Biochemist: The target is a putative bacterial gamma-glutamylcyclotransferase.

Target sequence: MTDRLFVYGSLAPGRPNAHVLAEVPGTWEAATVRGALRQQGWGAAIGYPGIVVDEGGDEVAGFVFSSDELGAHWAHLDQFEGEGYVRMLVPAKLETGAIVQAYIYALSGNDLSQNPSGGG

Starting binder: GYERRLREFLEFLDFAANLAEEMVAFMLRLERQGELAAFLHAPKQEFYSLHREGTPAHRRELERKMARAMDALMKDPEFRRIVQEYMYP

In silico complex, binder last:
């Protein structure tokens, strides 16, 4: 089964964490996913930098990695990125214009990092 | 135990917040040695581990200290570059 992972930072080829995927055979294609990048939470909230996926948002540039072997590596990748991210499926637009479904590591419990204290 | 790990990590965050220029200088030395990615990865993992295992009060303190450290580090343009290059998936 071919799975896809969209990366938008350090996991990409030539980037500082590219070694995490280097031993997985696959192909890379430039792509975009809609959303917004957050460098961290604001105010008292905190999270590691990441995307908030938003189908109505701007295009965030990155790469789709396609591989028949990603299934064997999801547990390691999830451990590497950590619990601050959720791995979820999103539409990614390839340079060809084609839309594919790809996993992405997006902000998770940090979705509440927009300061859920609200009422005060 | 958990409390010792938490105390040691909060002290690390306080160091990063109080001596951010020295921390960034150290990060730049590690980058020249090819060791910065590993250095950044370890505190990320410890933050998540302590956060997952802690009480609500522990989580709030971790979040407050991390926010303070990040606010201090983000004032440095080199750290903003490090974030862009090293810290996004």
């Amino acid at each position: 089964m071919t799975d896809r992972l969209f990366v938008y930072g350090s996991l990409a080829p030539g980037r500082p964490n590219a070694h995490v995927l280097a031993e997985v055979p696959g192909t890379w294609e430039a792509a975009t996913v809609r959303g917004a990048l957050r460098q961290q939470g604001w105010g008292a909230a905190i999270g590691y930098p990441g995307i908030v996926v938003d189908e109505g948002g701007d295009e965030v540039a990155g790469f789709v990695f396609s591989s028949d072997e990603l299934g064997a590596h999801w547990a390691h990748l999830d451990q590497f990125e950590g619990e601050g991210y959720v791995r979820m499926l999103v539409p990614a637009k390839l340079e060809t214009g084609a839309i594919v479904q790809a996993y992405i590591y997006a902000l998770s419990g940090n979705d509440l990092s927009q300061n859920p204290s609200g009422g005060g | 135990g958990y409390e010792r790990r938490l105390r040691e990590f909060l002290e690390f965050l306080d160091f990063a917040a109080n001596l951010a220029e020295e921390m960034v200088a150290f990060m730049l030395r590690l980058e020249r040695q090819g060791e910065l990615a590993a250095f950044l990865h370890a505190p990320k993992q410890e933050f998540y581990s302590l956060h997952r295992e802690g009480t609500p009060a522990h989580r709030r303190e971790l979040e407050r200290k991390m926010a303070r450290a990040m606010d201090a580090l983000m004032k440095d343009p080199e750290f903003r570059r490090i974030v862009q290059e090293y810290m996004y998936p």

Structural biologist: All structures and binding changes here are computed predictions, not laboratory measurements.

Biochemist: In which direction does R64Q in the binder push predicted binding?

Structural biologist: Nowhere; it stays about level. Neither side chain, on helix 4, keeps a steady hold on the target, so the starting binder remains the working design.

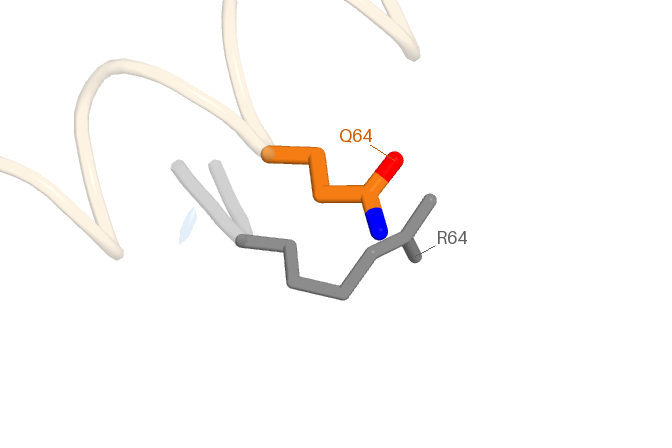
R64Q, with no target residue near enough to draw; close-ups show old side chains gray, new ones orange and target residues blue. Each close-up shows one of several predicted models, with close polar atoms joined by dashes; some don't hold up in repeat predictions, and the text doesn't count them.

Biochemist: Would you expect E63I/E85T to destabilise the complex?

Structural biologist: Yes, that is likely. On helix 4, E63 rests against target I46, whereas isoleucine meets target L112 and S113 instead. T85, on helix 5, settles against target P16, which the glutamate only grazed. Leaving I46 may be the cost, but the two substitutions cannot be separated.

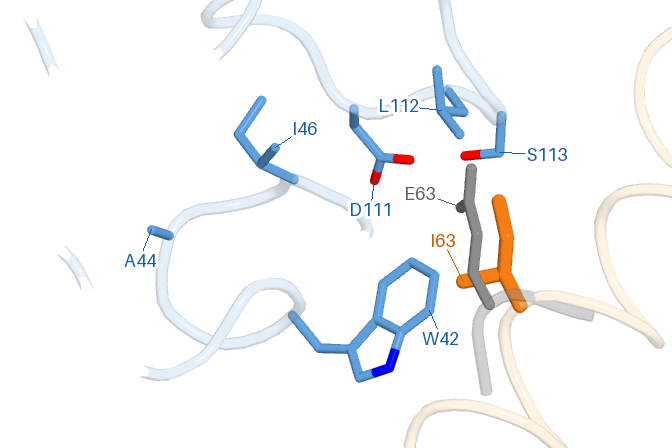
E63I with target W42, A44, I46 and D111 to S113.

Biochemist: Is the A37M/P89L variant predicted to bind less well than the working design?

Structural biologist: Yes, far less well, and it has no reliable placement on the target. Binder A37 only brushed target P16 and N17, while the terminal P89 nestled among target Y8, E81, Y85 and Y105. Either larger side chain could disturb the fit.

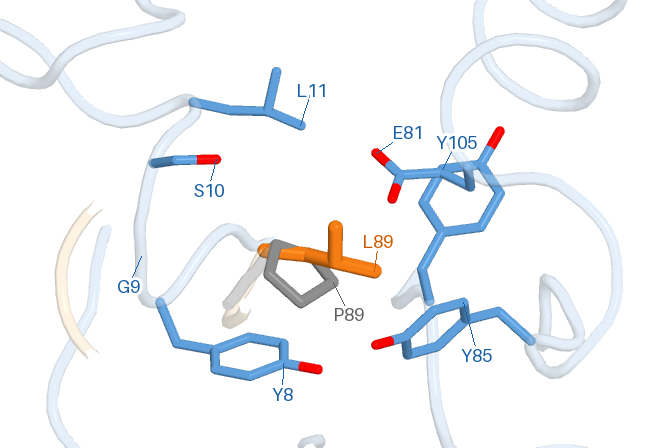
P89L with target Y8, E81, Y85 and Y105.

Biochemist: Describe how P89R alone compares.

Structural biologist: Its modelled binding is much weaker. Arginine keeps proline's neighbours, adding a salt bridge to target E81 and backbone hydrogen bonds to target Y8 and G9, while binder Q45 loses its bond to target F80. Those gains don't explain the drop; perhaps the aromatic pocket prefers a compact, rigid ring.

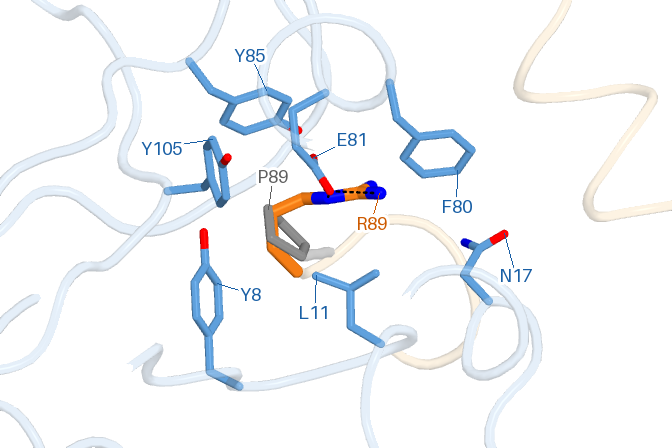
P89R with target Y8, E81, Y85 and Y105.

Biochemist: Is P43K predicted to bind more strongly?

Structural biologist: Yes, it appears to, and it becomes the working design. Neither residue makes a lasting target contact, so the reason is unclear. Replacing proline might steady helix 3, which carries much of the interface.

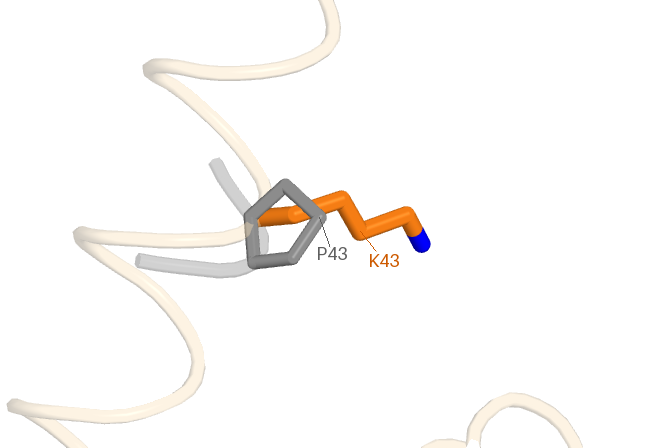
P43K, with no target residue near enough to draw.

Biochemist: Does M23F/H41N/Y48F/R81E bind more tightly in the prediction?

Structural biologist: No, about as tightly, so it is set aside. Binder N41 keeps histidine's contact with target F80 and adds a hydrogen bond to target N17. Binder F48 loses tyrosine's bond to the target G84 backbone but packs against target I46, Y48, G82 and G84. Binder positions 23 and 81 stay clear. Gains and losses may cancel.

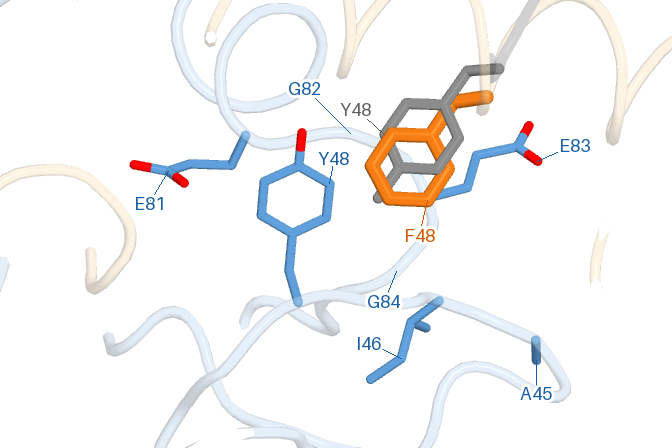
Binder Y48F with target I46, Y48, G82 and G84.

Biochemist: Which way does K44M/D71A move computed binding?

Structural biologist: Sharply downward. Binder K44, on helix 3, forms a salt bridge with target E81 and hydrogen bonds to the backbone of target F80 and E81. Methionine still lies against target Y48 but cannot supply those bonds, and the binder shifts. Position 71 makes no steady contact, so I suspect the lost lysine, though it isn't isolated.

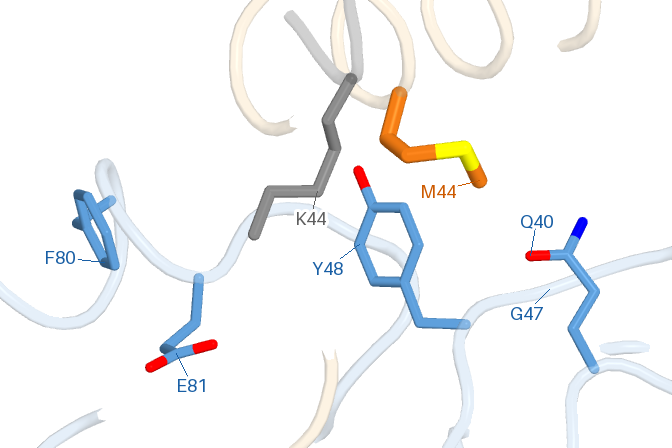
K44M with target Y48, F80 and E81.

Biochemist: Would you expect H41Q/Q45M to destabilise the complex?

Structural biologist: No, it is likely stabilised, and both substitutions enter the working design. Binder Q41 still packs on target F80 and now hydrogen-bonds to its backbone. M45 gives up glutamine's bond to the target Q79 backbone and only skims that region. Q41's new bond is a plausible, unproven source of the gain.

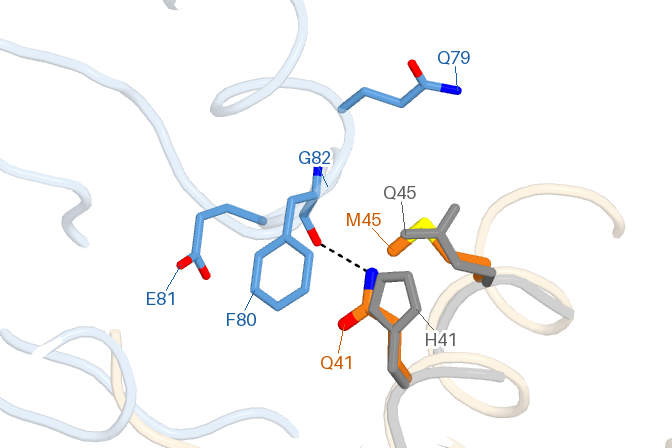
H41Q/Q45M with target Q79 to G82.

Biochemist: Is R4E/E21R/F26E/M45Q predicted to bind less well?

Structural biologist: No, better, and all four are carried forward. The restored binder Q45 hydrogen-bonds to the backbone of target Q79 and F80, which methionine cannot do. Binder F47 also gains contact with target A44 and Y48. The other three substitutions, on helices 1 and 2, lie away from the target but could help indirectly.

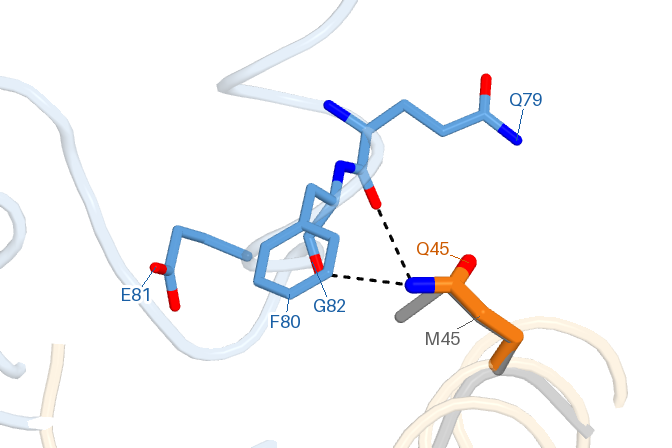
M45Q with target Q79 to G82.

Biochemist: How does binder Y48F compare on its own?

Structural biologist: It is predicted to bind more weakly. The tyrosine spans target A44, Y48, G82 and G84; phenylalanine touches only G82, E83 and G84. Binder F47 and H51 also lose target A44. The hydroxyl may help seat helix 3 here, although its removal was tolerated alongside other substitutions earlier.

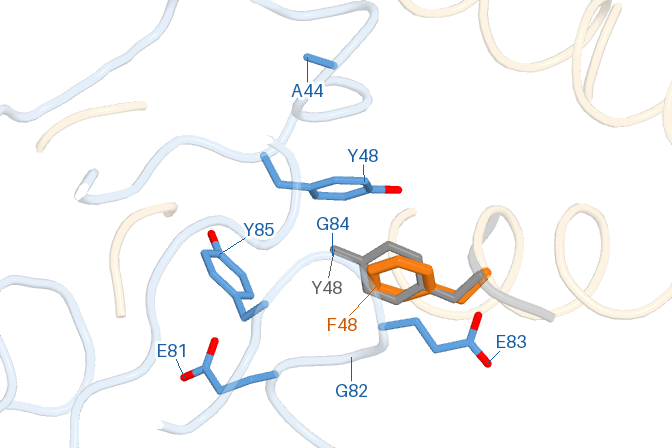
Binder Y48F with target A44, Y48 and G82 to G84.

Biochemist: Is Q41E/F47Y/H51L/M66R expected to bind more strongly?

Structural biologist: No, it appears far weaker. Binder E41 loses the bond to target F80's backbone, Y47 hardly reaches target A44 and Y48, and L51 leaves A44. R66 trades target I46 and G47 for W42 and Y48. Binder K44 also loses its salt bridge, perhaps distracted by the nearby glutamate. No single substitution can be blamed.

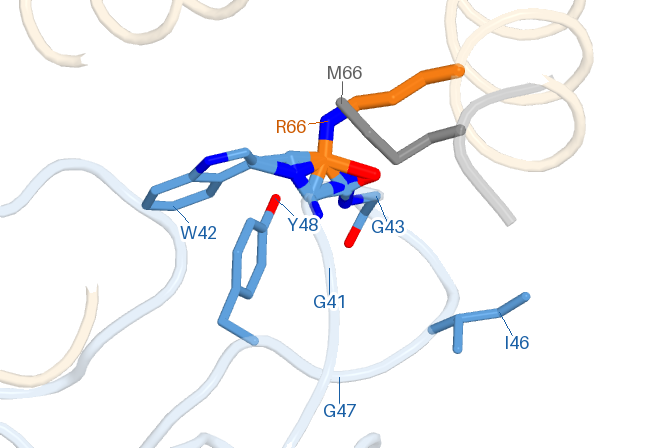
M66R with target W42, I46, G47 and Y48.

Biochemist: Does Y88F bind more tightly in the model?

Structural biologist: No, less tightly. In the binder's tail, phenylalanine keeps tyrosine's packing on target Y8, L37, P49 and G50 and its backbone bonds to target S10, even adding target R38 and Q39. Local contacts don't account for the decline, though binder F47 loses target A44 and Y48.

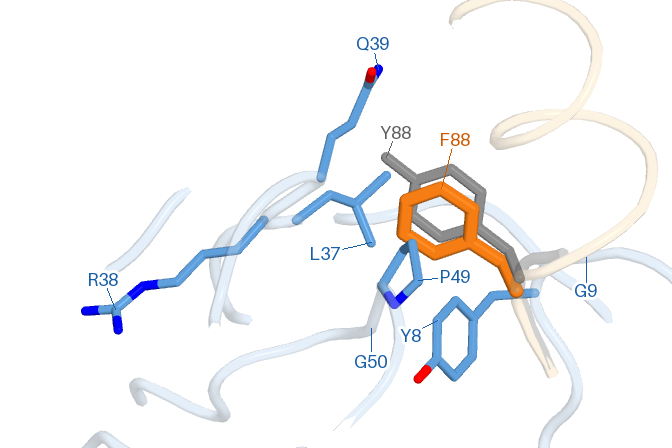
Y88F with target Y8, L37, R38, Q39, P49 and G50.

Biochemist: Where does Q41D/Y48R/H51Y/P89R send predicted binding?

Structural biologist: Steeply downward, with no trustworthy docking to inspect. These substitutions disturb the binder's contacts with target F80, A44 and the aromatic pocket together. P89R was already damaging alone, so the others cannot be judged.

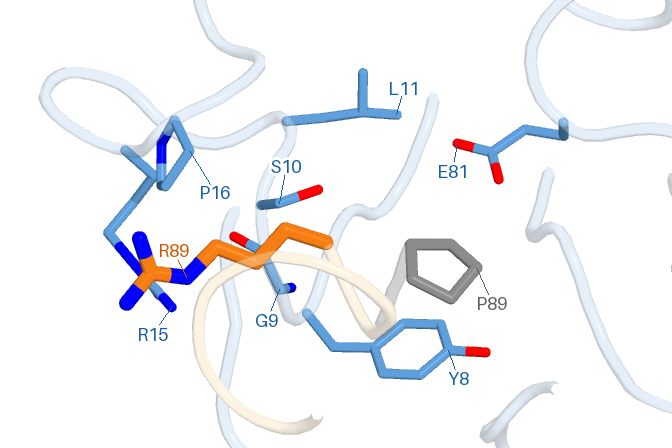
P89R, laid onto the working design's pose, with target Y8 to L11 and E81.

Biochemist: Would you expect E63N to destabilise the complex?

Structural biologist: Yes, probably. Binder E63 lies against target G43 and I46, while the shorter asparagine only brushes I46 and L112. Binder F47 and Y48 also leave target A44. As with isoleucine, glutamate's reach along this loop may be what is missing.

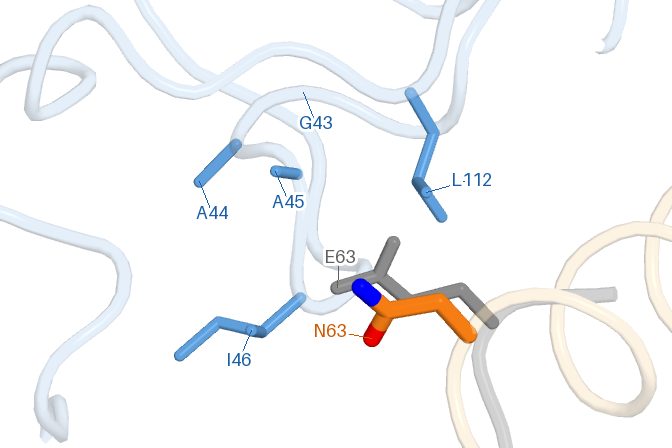
E63N with target G43, I46 and L112.

Biochemist: Is P89R, alone on the current working design, predicted to bind less well?

Structural biologist: Yes, much less well again. Arginine retains the pocket contacts and bridges to target E81, but binder F47 and Y48 lose target A44. An added salt bridge apparently cannot replace proline's fit.

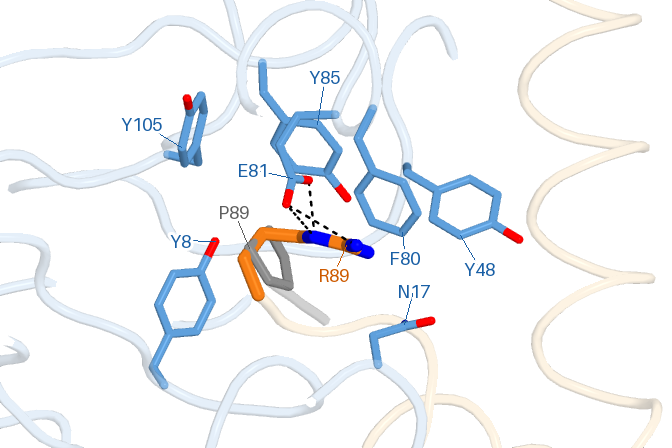
P89R with target Y8, E81, Y85 and Y105.

Biochemist: Describe how binder Y48I compares.

Structural biologist: Its computed binding is weaker. Isoleucine reaches only target G82 and E83, abandoning target A44, Y48 and G84. A short, branched side chain probably cannot span both loops as tyrosine does.

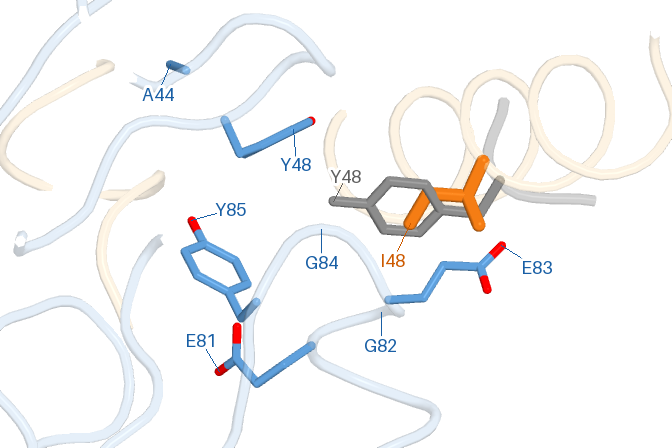
Binder Y48I with target A44, Y48 and G82 to G84.

Biochemist: Is Q41L/F47H/E85N/Y86F predicted to bind more strongly?

Structural biologist: No, far more weakly. Binder L41 touches target F80 without the hydrogen bond, and binder Q45 loses its backbone bonds too. H47 bonds to target Y48 but leaves A44. N85 stays peripheral, and F86 keeps tyrosine's contacts with target S10 and P16. The disrupted polar network is my suspect, though nothing is isolated.

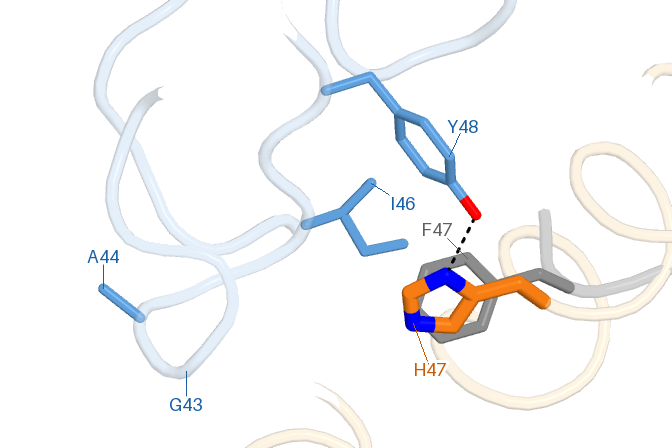
F47H with target G43, A44, I46 and Y48.

Biochemist: Which design is best overall?

Structural biologist: The one carrying R4E/E21R/F26E/H41Q/P43K, with a confidently modelled interface and far better predicted binding than the start.

Final binder: GYEERLREFLEFLDFAANLAREMVAEMLRLERQGELAAFLQAKKQEFYSLHREGTPAHRRELERKMARAMDALMKDPEFRRIVQEYMYP

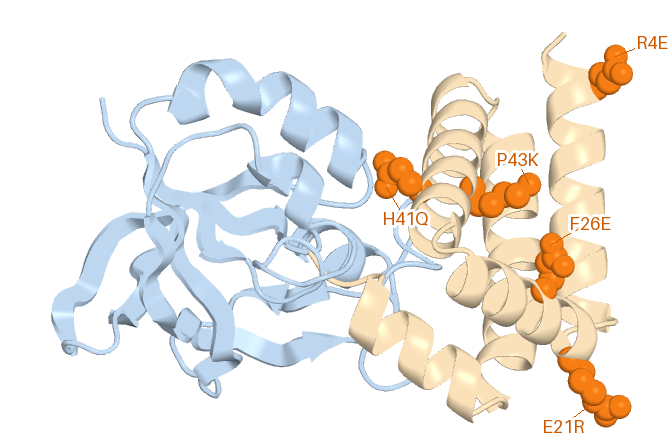
The final complex, with the target pale blue, the binder pale orange and side chains differing from the start as orange spheres.

Biochemist: What does this target want from a binder?

Structural biologist: The predictions favor hydrogen-bond donors on helix 3: binder Q41, K44 and Q45 address the backbone of target Q79 to E81, with K44 and R52 pairing with target E81 and E83. They favor aromatic F47 and Y48 against target A44 and Y48, and long side chains, E63 and M66, along target I46. In the tail, they favor Y88 against target Y8, L37 and P49, and compact P89 in the aromatic pocket.

They disfavor arginine at binder position 89, removing the hydroxyl at 48 or 88, shortening 48 or 63, and proline at 43. Less certainly, since other substitutions came along, they argue against losing the lysine at 44 or placing an acid or leucine at 41.